The target is a general stress protein from the bacterial family Xanthomonadaceae. The site on it combines a stretch of strands, an adjoining loop and a hydrophobic helical patch. The binder is a 63-residue helical miniprotein.

Target sequence: MARSGDRRSASRKHWHRTCSVHSNLLQGSTVQKTREQQIDELRELVKGIEVAMFTTQDGGRQLHSRPLQTQQVDADGMIWFLTSRQTSVVGEVHDQPAICLTYVSHSDNTYVCVTGKAQEIHDQAKISELWSPMHAVFFPGDRDDPDLTLLRVTPDHAEVWSGPSSTVGKILAFAAAAITGDALGNKHELPL

Starting binder: MAELYSRLMNEFEALYQANPDDPEAQEAIKKAMRALNKAGGESNEERMEEIAERLEELKEQFQ

The predicted pose of the binder on its target:
Amino acid sequence: MARSGDRRSASRKHWHRTCSVHSNLLQGSTVQKTREQQIDELRELVKGIEVAMFTTQDGGRQLHSRPLQTQQVDADGMIWFLTSRQTSVVGEVHDQPAICLTYVSHSDNTYVCVTGKAQEIHDQAKISELWSPMHAVFFPGDRDDPDLTLLRVTPDHAEVWSGPSSTVGKILAFAAAAITGDALGNKHELPL
Amino acid sequence: MAELYSRLMNEFEALYQANPDDPEAQEAIKKAMRALNKAGGESNEERMEEIAERLEELKEQFQ
Repeated sequence: MARSGDRRSASRKHWHRTCSVHSNLLQGSTVQKTREQQIDELRELVKGIEVAMFTTQDGGRQLHSRPLQTQQVDADGMIWFLTSRQTSVVGEVHDQPAICLTYVSHSDNTYVCVTGKAQEIHDQAKISELWSPMHAVFFPGDRDDPDLTLLRVTPDHAEVWSGPSSTVGKILAFAAAAITGDALGNKHELPL
Repeated sequence: MAELYSRLMNEFEALYQANPDDPEAQEAIKKAMRALNKAGGESNEERMEEIAERLEELKEQFQ
């Protein structure tokens, strides 16, 4: 269900765009949100928008973007998509897993950029978990359709801009999933 | 582009779900949804605008 109530009075000409730029934004180090709180925040933003422009690279270093419906942001912060393995996105992810997801809601004056790595996952239980009757519109073989597959995005970094006149992005940084086993996590909260 | 795609897909889904016992409506709506998905994958905004006109026709017919 799409939101209505478009109130785009924000300073679009001054919208600050930060795209994979290395930055020394360590000033103002304060108690940060927990990873679980950051995941919950991302989940709510994505739930309100749902469709991402999913940006990949082809082997020639060109960027390709297409809209993809987000199926889930799970408890571990992974972002899940159902797609056809016949589409360019799957092949391009195999060639270069670094990707960007862009979520835009003009009506809520909200813009989210997620960077991370995507991987095709072969997991029938996960497909069944995400499956809904609407997917049958696109996959005539049902959940056993040979073209049906999963893309899982592991986010590294997210920037959120929302609200009128906001020119400062809010940074969400996610710890790598492989930090289990340390007495305390060694994560840095870094903008990209 | 993402907002046009999302708005159109949401409206098609709503129309599809509003006609659960009408096979003619379901086939027409599904065909349009698959066309929209293909146009989105090709970043073909002009085609998506044509599909937006189709949405309005289907709404008049089956709403």

The binder's first helix begins against the target's Val51, Met53, Pro67 and His106, then joins the second helix in covering the target's Met134, Val137 and Phe138. The loop after the second helix reaches target Ser65.

Every structure and outcome here is a prediction, with no measured affinities behind it. Each variant is compared with the parent, meaning the best design so far, and all changes are to the binder.

## Variant 1: positions 34 and 41

Arg34Ile with Gly41Ala is predicted to be neutral, so the parent stays. In the second helix, Arg34 hydrogen-bonds to the backbone of target Val137, whereas isoleucine only grazes Val137 and Phe138. Alanine, like the glycine it replaces, hardly reaches target Arg66. Binder Tyr16 gains a contact with target Val137, which may offset the lost hydrogen bond.

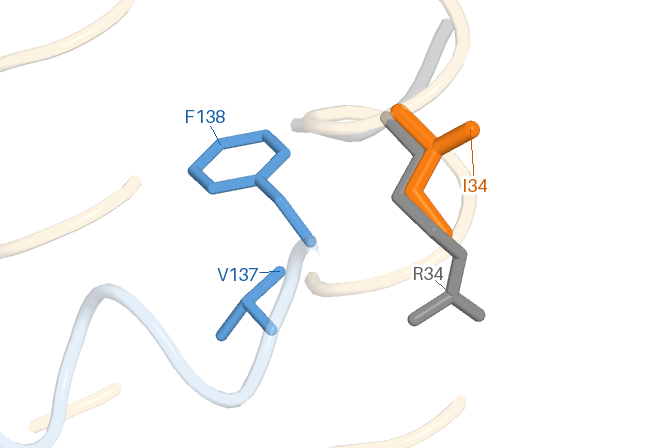
Arg34Ile beside target Val137 and Phe138, with the old side chain gray, the new one orange and target residues blue. In every panel, a dashed line is a polar contact in that particular model; the discussion ignores those that don't recur across predictions.

## Variant 2: positions 41 and 60

Gly41Asp with Glu60Ala is predicted to be beneficial. Gly41 only brushes target Arg66, but aspartate rests against Thr87 in a target loop, a polar neighbor that suits a short polar side chain. Position 60, in the third helix, has no lasting target contact in either form. The new contact is the likelier explanation, though neither change is tested alone. Both carry forward into the new parent.

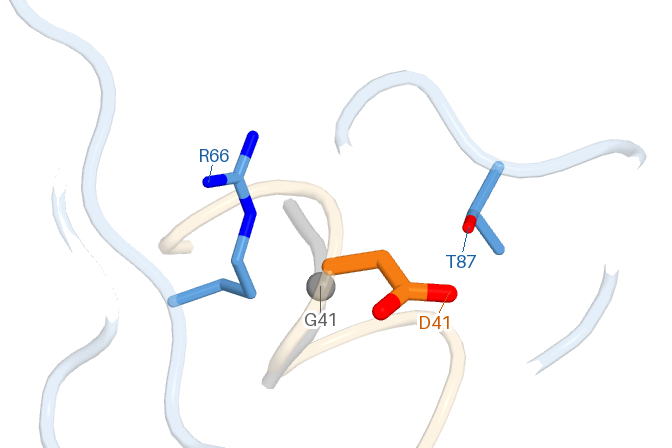
Gly41Asp with target Arg66 and Thr87.

## Variant 3: positions 6 and 16

Ser6Thr and Tyr16Gln together are predicted to be strongly deleterious, and the variant has no reliable binding pose. In the parent's first helix, Ser6 lies against target Val51 and Tyr16 against target Met134. Threonine's branch may crowd the first contact, while glutamine offers less nonpolar surface to the second. Either could be responsible.

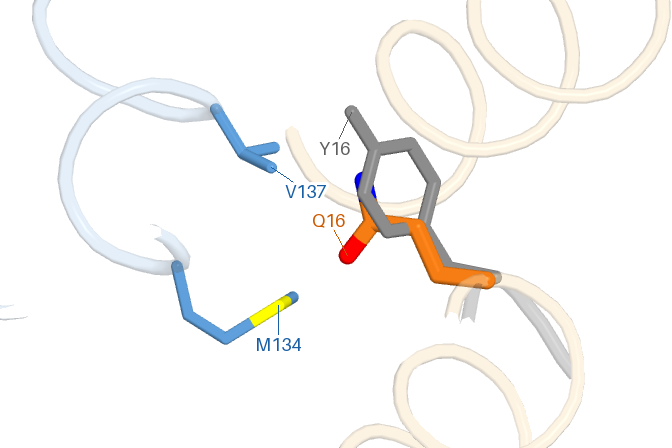
Tyr16Gln, laid onto the parent's pose, near target Met134 and Val137.

## Variant 4: positions 9 and 30

The prediction for Met9Leu with Lys30Thr is neutral, and neither is kept. Leucine takes over methionine's contact with target Phe138, as suits a hydrophobic residue of similar size. Threonine in the second helix likewise preserves lysine's contact with target Val137, suggesting that this contact does not need a positive charge.

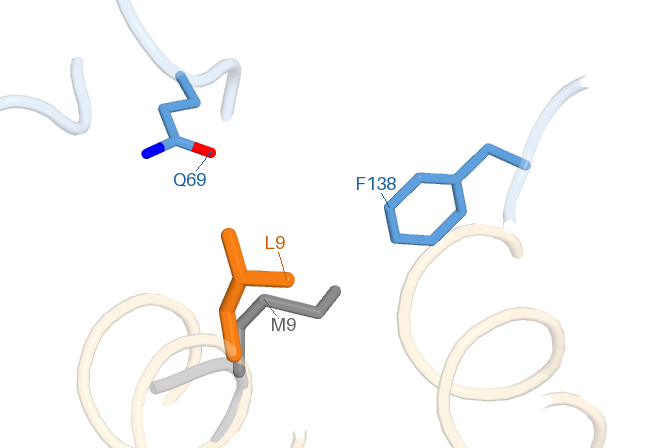
Met9Leu with target Gln69 and Phe138.

## Variant 5: positions 16 and 43

Combining Tyr16Leu with Ser43Asn is also predicted to be neutral, leaving the parent in place. Leucine still meets target Met134, so an aromatic ring seems dispensable there. In the loop, Ser43's hydrogen bond to the backbone of target Ser65 gives way to a glancing contact from asparagine. The binder shifts and its Gln17 leaves target Met134, apparently at little net cost.

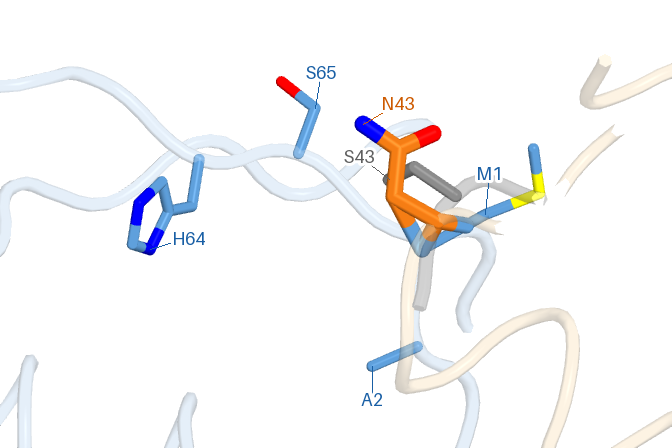
Ser43Asn with the target's Met1, Ala2, His64 and Ser65.

## Variant 6: positions 2 and 6

Ala2Lys with Ser6Asn is predicted to be severely deleterious. No dependable pose emerges, so only the parent's contacts can guide us. Ala2 and Ser6 sit one helical turn apart, against target Met53 and Val51 respectively. Larger polar side chains could hold the helix away from these nonpolar strand residues.

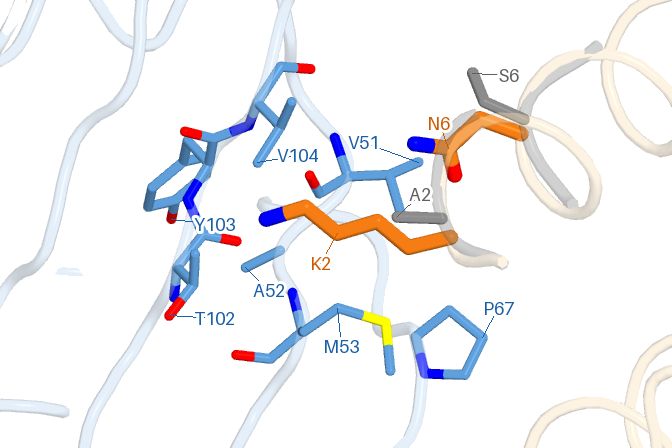
Ser6Asn and Ala2Lys, laid onto the parent's pose, near target Val51, Met53, Pro67 and Val104.

## Variant 7: positions 5 and 6

For Tyr5Ile with Ser6Met, the predicted effect is strongly deleterious, with no trustworthy pose. The parent's Tyr5 spans target Val51 and Pro67, and Ser6 also touches Val51. Aromatic rings pack well on proline, and isoleucine may not replace that broad surface. Methionine suits valine chemically but may be too long for the space serine occupies.

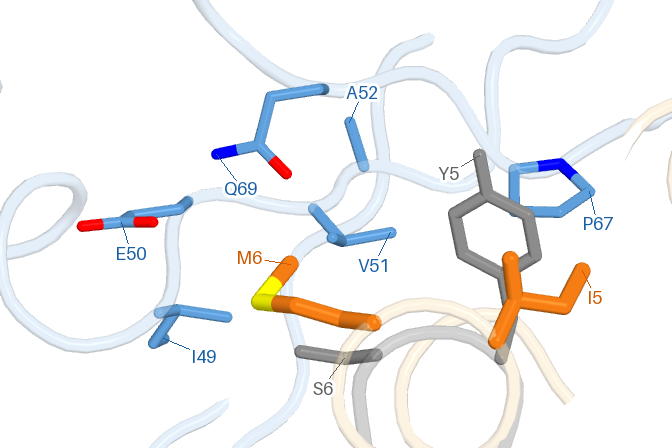
Tyr5Ile and Ser6Met, laid onto the parent's pose, near target Ile49, Val51 and Pro67.

## Variant 8: positions 3 and 34

Glu3Asp paired with Arg34Glu is predicted to be highly deleterious, and the binder cannot be placed with confidence. In the parent, Glu3 lies against target His106 and hydrogen-bonds to its backbone, which the shorter aspartate may not reach. Position 34 tolerates losing its hydrogen bond in variant 1, but glutamate also brings a negative charge near the backbone of target Val137. Both changes remain suspects.

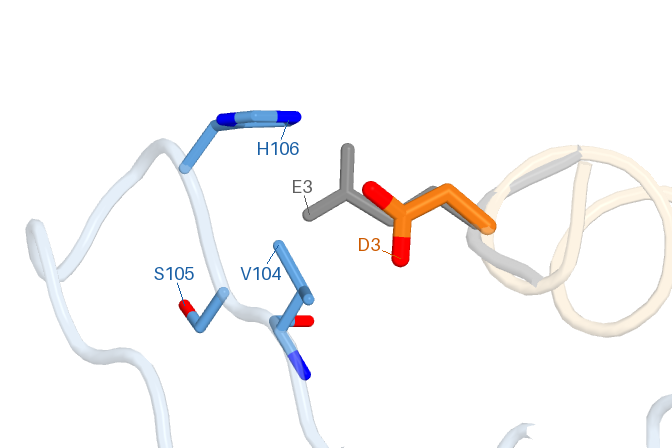
Glu3Asp, laid onto the parent's pose, near target Val104, Ser105 and His106.

## Variant 9: positions 6 and 9

Ser6Leu with Met9Ser is predicted to be strongly deleterious, again without a credible pose. Leucine adds bulk where Ser6 meets target Val51, while serine removes most of the nonpolar side chain that Met9 presents to target Phe138. Crowding at one spot and a gap at the next could each unseat the helix.

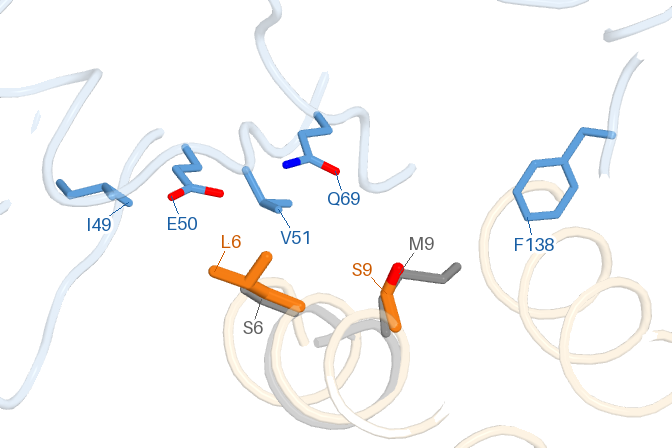
Ser6Leu and Met9Ser with target Ile49, Val51 and Phe138.

## Variant 10: positions 3 and 30

With Glu3Thr and Lys30Asp, the prediction is severely deleterious and the pose is uncertain. Threonine probably falls short of Glu3's hydrogen bond to target His106. Aspartate puts a charge on a short side chain beside target Val137, where lysine or threonine can offer nonpolar surface. Both replacements are also less favorable in helices.

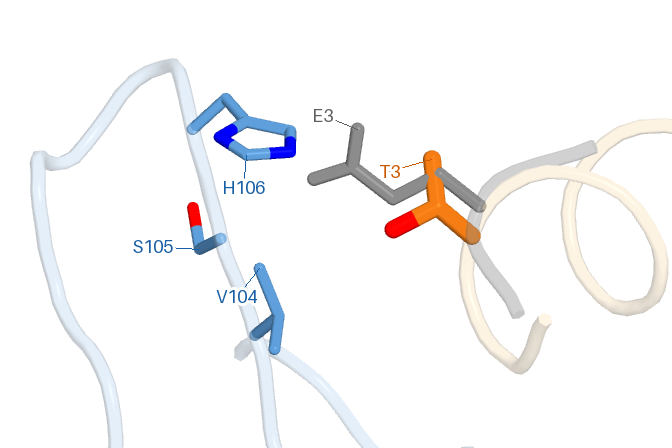
Glu3Thr, laid onto the parent's pose, near target Val104, Ser105 and His106.

## Variant 11: positions 2 and 5

Ala2Ser with Tyr5His is predicted to be strongly deleterious, and no convincing pose results. Serine adds a hydroxyl where Ala2 touches target Met53. Histidine offers a smaller, more polar ring than Tyr5 to target Val51 and Pro67. These modest substitutions suggest that this part of the site is sensitive to polarity as well as size.

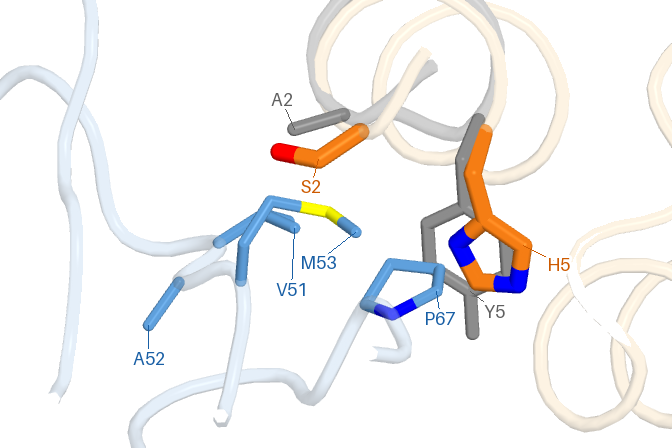
Tyr5His and Ala2Ser, laid onto the parent's pose, near target Val51, Met53 and Pro67.

## Variant 12: positions 34 and 37

Arg34Lys with Asn37Trp comes out neutral in the prediction and is not retained. Lysine loses arginine's hydrogen bond to target Val137 and only skims Val137 and Phe138. Further along the second helix, tryptophan keeps asparagine's contact with target Phe138 and adds Ser84 and Phe139. Gain and loss may cancel, or neither may matter much.

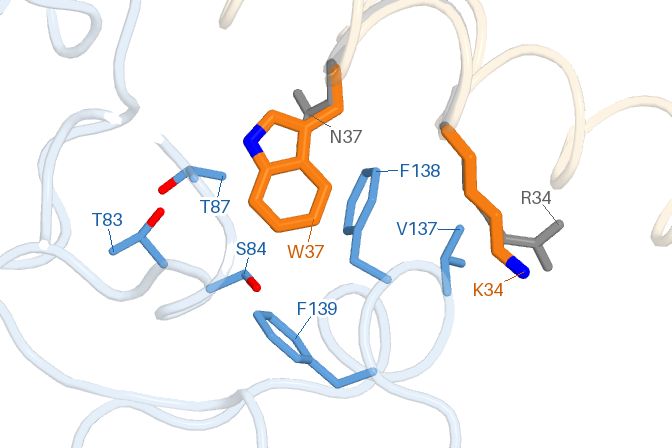
Asn37Trp and Arg34Lys with target Ser84, Val137, Phe138 and Phe139.

## Variant 13: positions 9 and 13

Met9Phe with Glu13Asp is predicted to be highly deleterious. Phenylalanine keeps the contact with target Phe138 and adds Met134, and aspartate still touches Met134 as glutamate does, although binder Gln17 loses that contact. These differences do not explain so large a drop. The rigid ring may fit poorly, or aspartate may weaken the first helix.

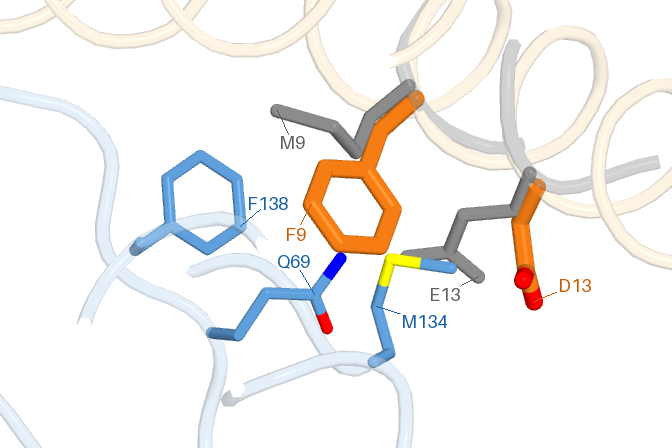
Met9Phe and Glu13Asp with target Gln69, Met134 and Phe138.

## Variant 14: positions 2 and 41

A strongly deleterious effect is predicted for Ala2His with Asp41Gln. Histidine maintains alanine's contact with target Met53, but binder Ser6 loses target Val51, as though the larger ring lifts the helix. Glutamine keeps aspartate's contact with target Thr87 and also reaches Arg66. It gives up a negative charge near that arginine, however, which may contribute.

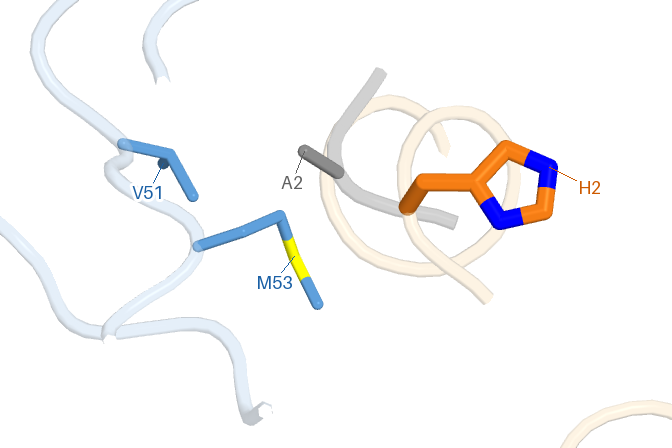
Ala2His with target Val51 and Met53.

## Variant 15: positions 37 and 63

Asn37Lys with Gln63Gly is predicted to be beneficial, and both changes pass to the new parent. Lysine, like asparagine, lies against target Phe138, while the terminal position 63 has no persistent target contact either way. The contacts therefore leave the gain unexplained. Lysine's long aliphatic stem and positive charge may suit an aromatic ring, but its contribution is not isolated.

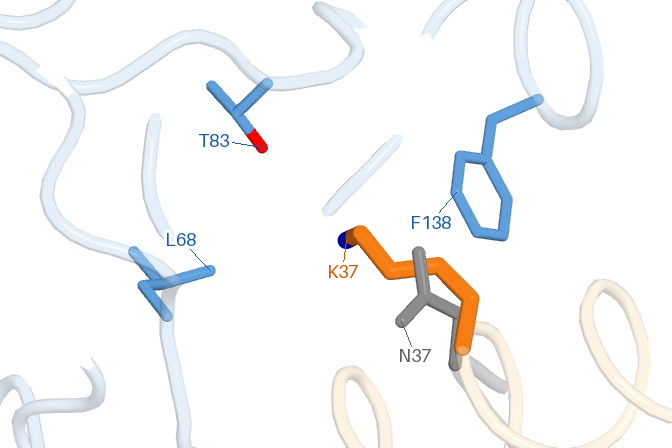
Asn37Lys with target Leu68, Thr83 and Phe138.

## Variant 16: positions 2 and 43

Ala2Phe with Ser43Phe is predicted to be strongly deleterious. Phe2 keeps target Met53 and adds Val104, which binder Glu3 now touches too. Phe43 lies against target Met53, Ser65 and Arg66 but loses serine's hydrogen bond to the Ser65 backbone, and binder Asp41 leaves target Thr87. The bulky rings may gain their contacts by disturbing a better fit.

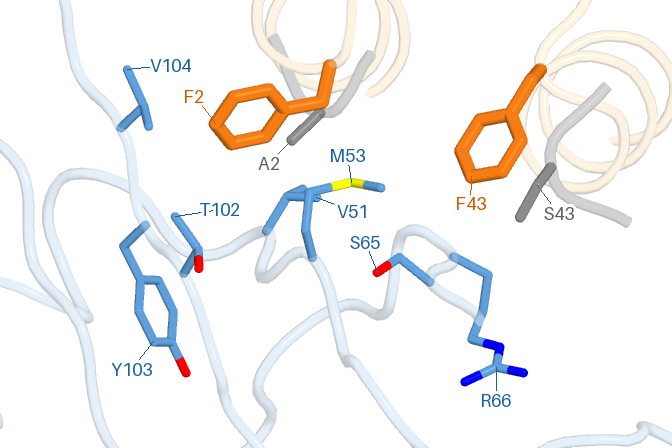
Ala2Phe and Ser43Phe with target Met53, Ser65, Arg66 and Val104.

## What the target asks of a binder

The best design is variant 15, which carries Gly41Asp, Glu60Ala, Asn37Lys and Gln63Gly. It is predicted to be a large improvement on the start, with a confidently modelled interface.

Final binder: MAELYSRLMNEFEALYQANPDDPEAQEAIKKAMRALKKAGDESNEERMEEIAERLEELKAQFG

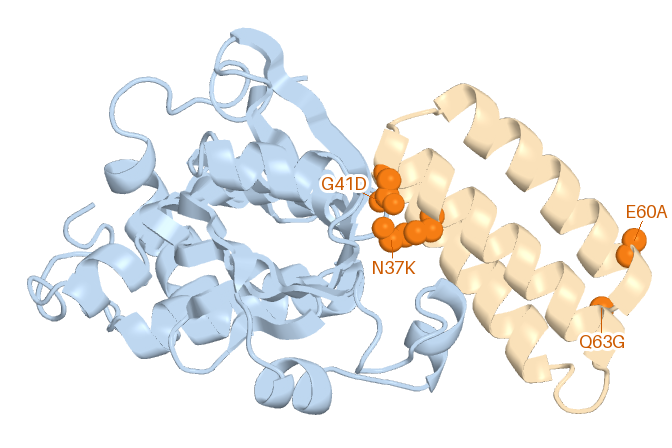
The final complex, with the target pale blue, the binder pale orange and side chains that differ from the start as orange spheres.

The predictions favor preserving the start of the first helix: small Ala2 and Ser6 against target Met53 and Val51, aromatic Tyr5 across target Val51 and Pro67, and Glu3 long enough to reach the backbone of target His106. Every variant altering one of these fares far worse, although each contains two changes, so individual blame is uncertain.

Over the target's Met134, Val137 and Phe138, the predictions favor nonpolar surface with some freedom of shape. Binder position 9 accepts methionine or leucine, 16 tyrosine or leucine, and 30 lysine or threonine. Glu13 stays against target Met134, and Met33, never varied, touches the whole patch. The best design also sets Lys37 against target Phe138 and Asp41 against target Thr87. It keeps the hydrogen bonds from Arg34 and Ser43 to the target backbone, though each can be lost in a neutral variant.

The predictions argue against added bulk or polarity at binder position 2, anything larger than serine at 6, and shorter side chains at 3 and 5. They also caution against serine or phenylalanine at 9, new acidic residues at 30 and 34, and a large ring at 43. On this target, a close fit appears to count for more than extra contacts.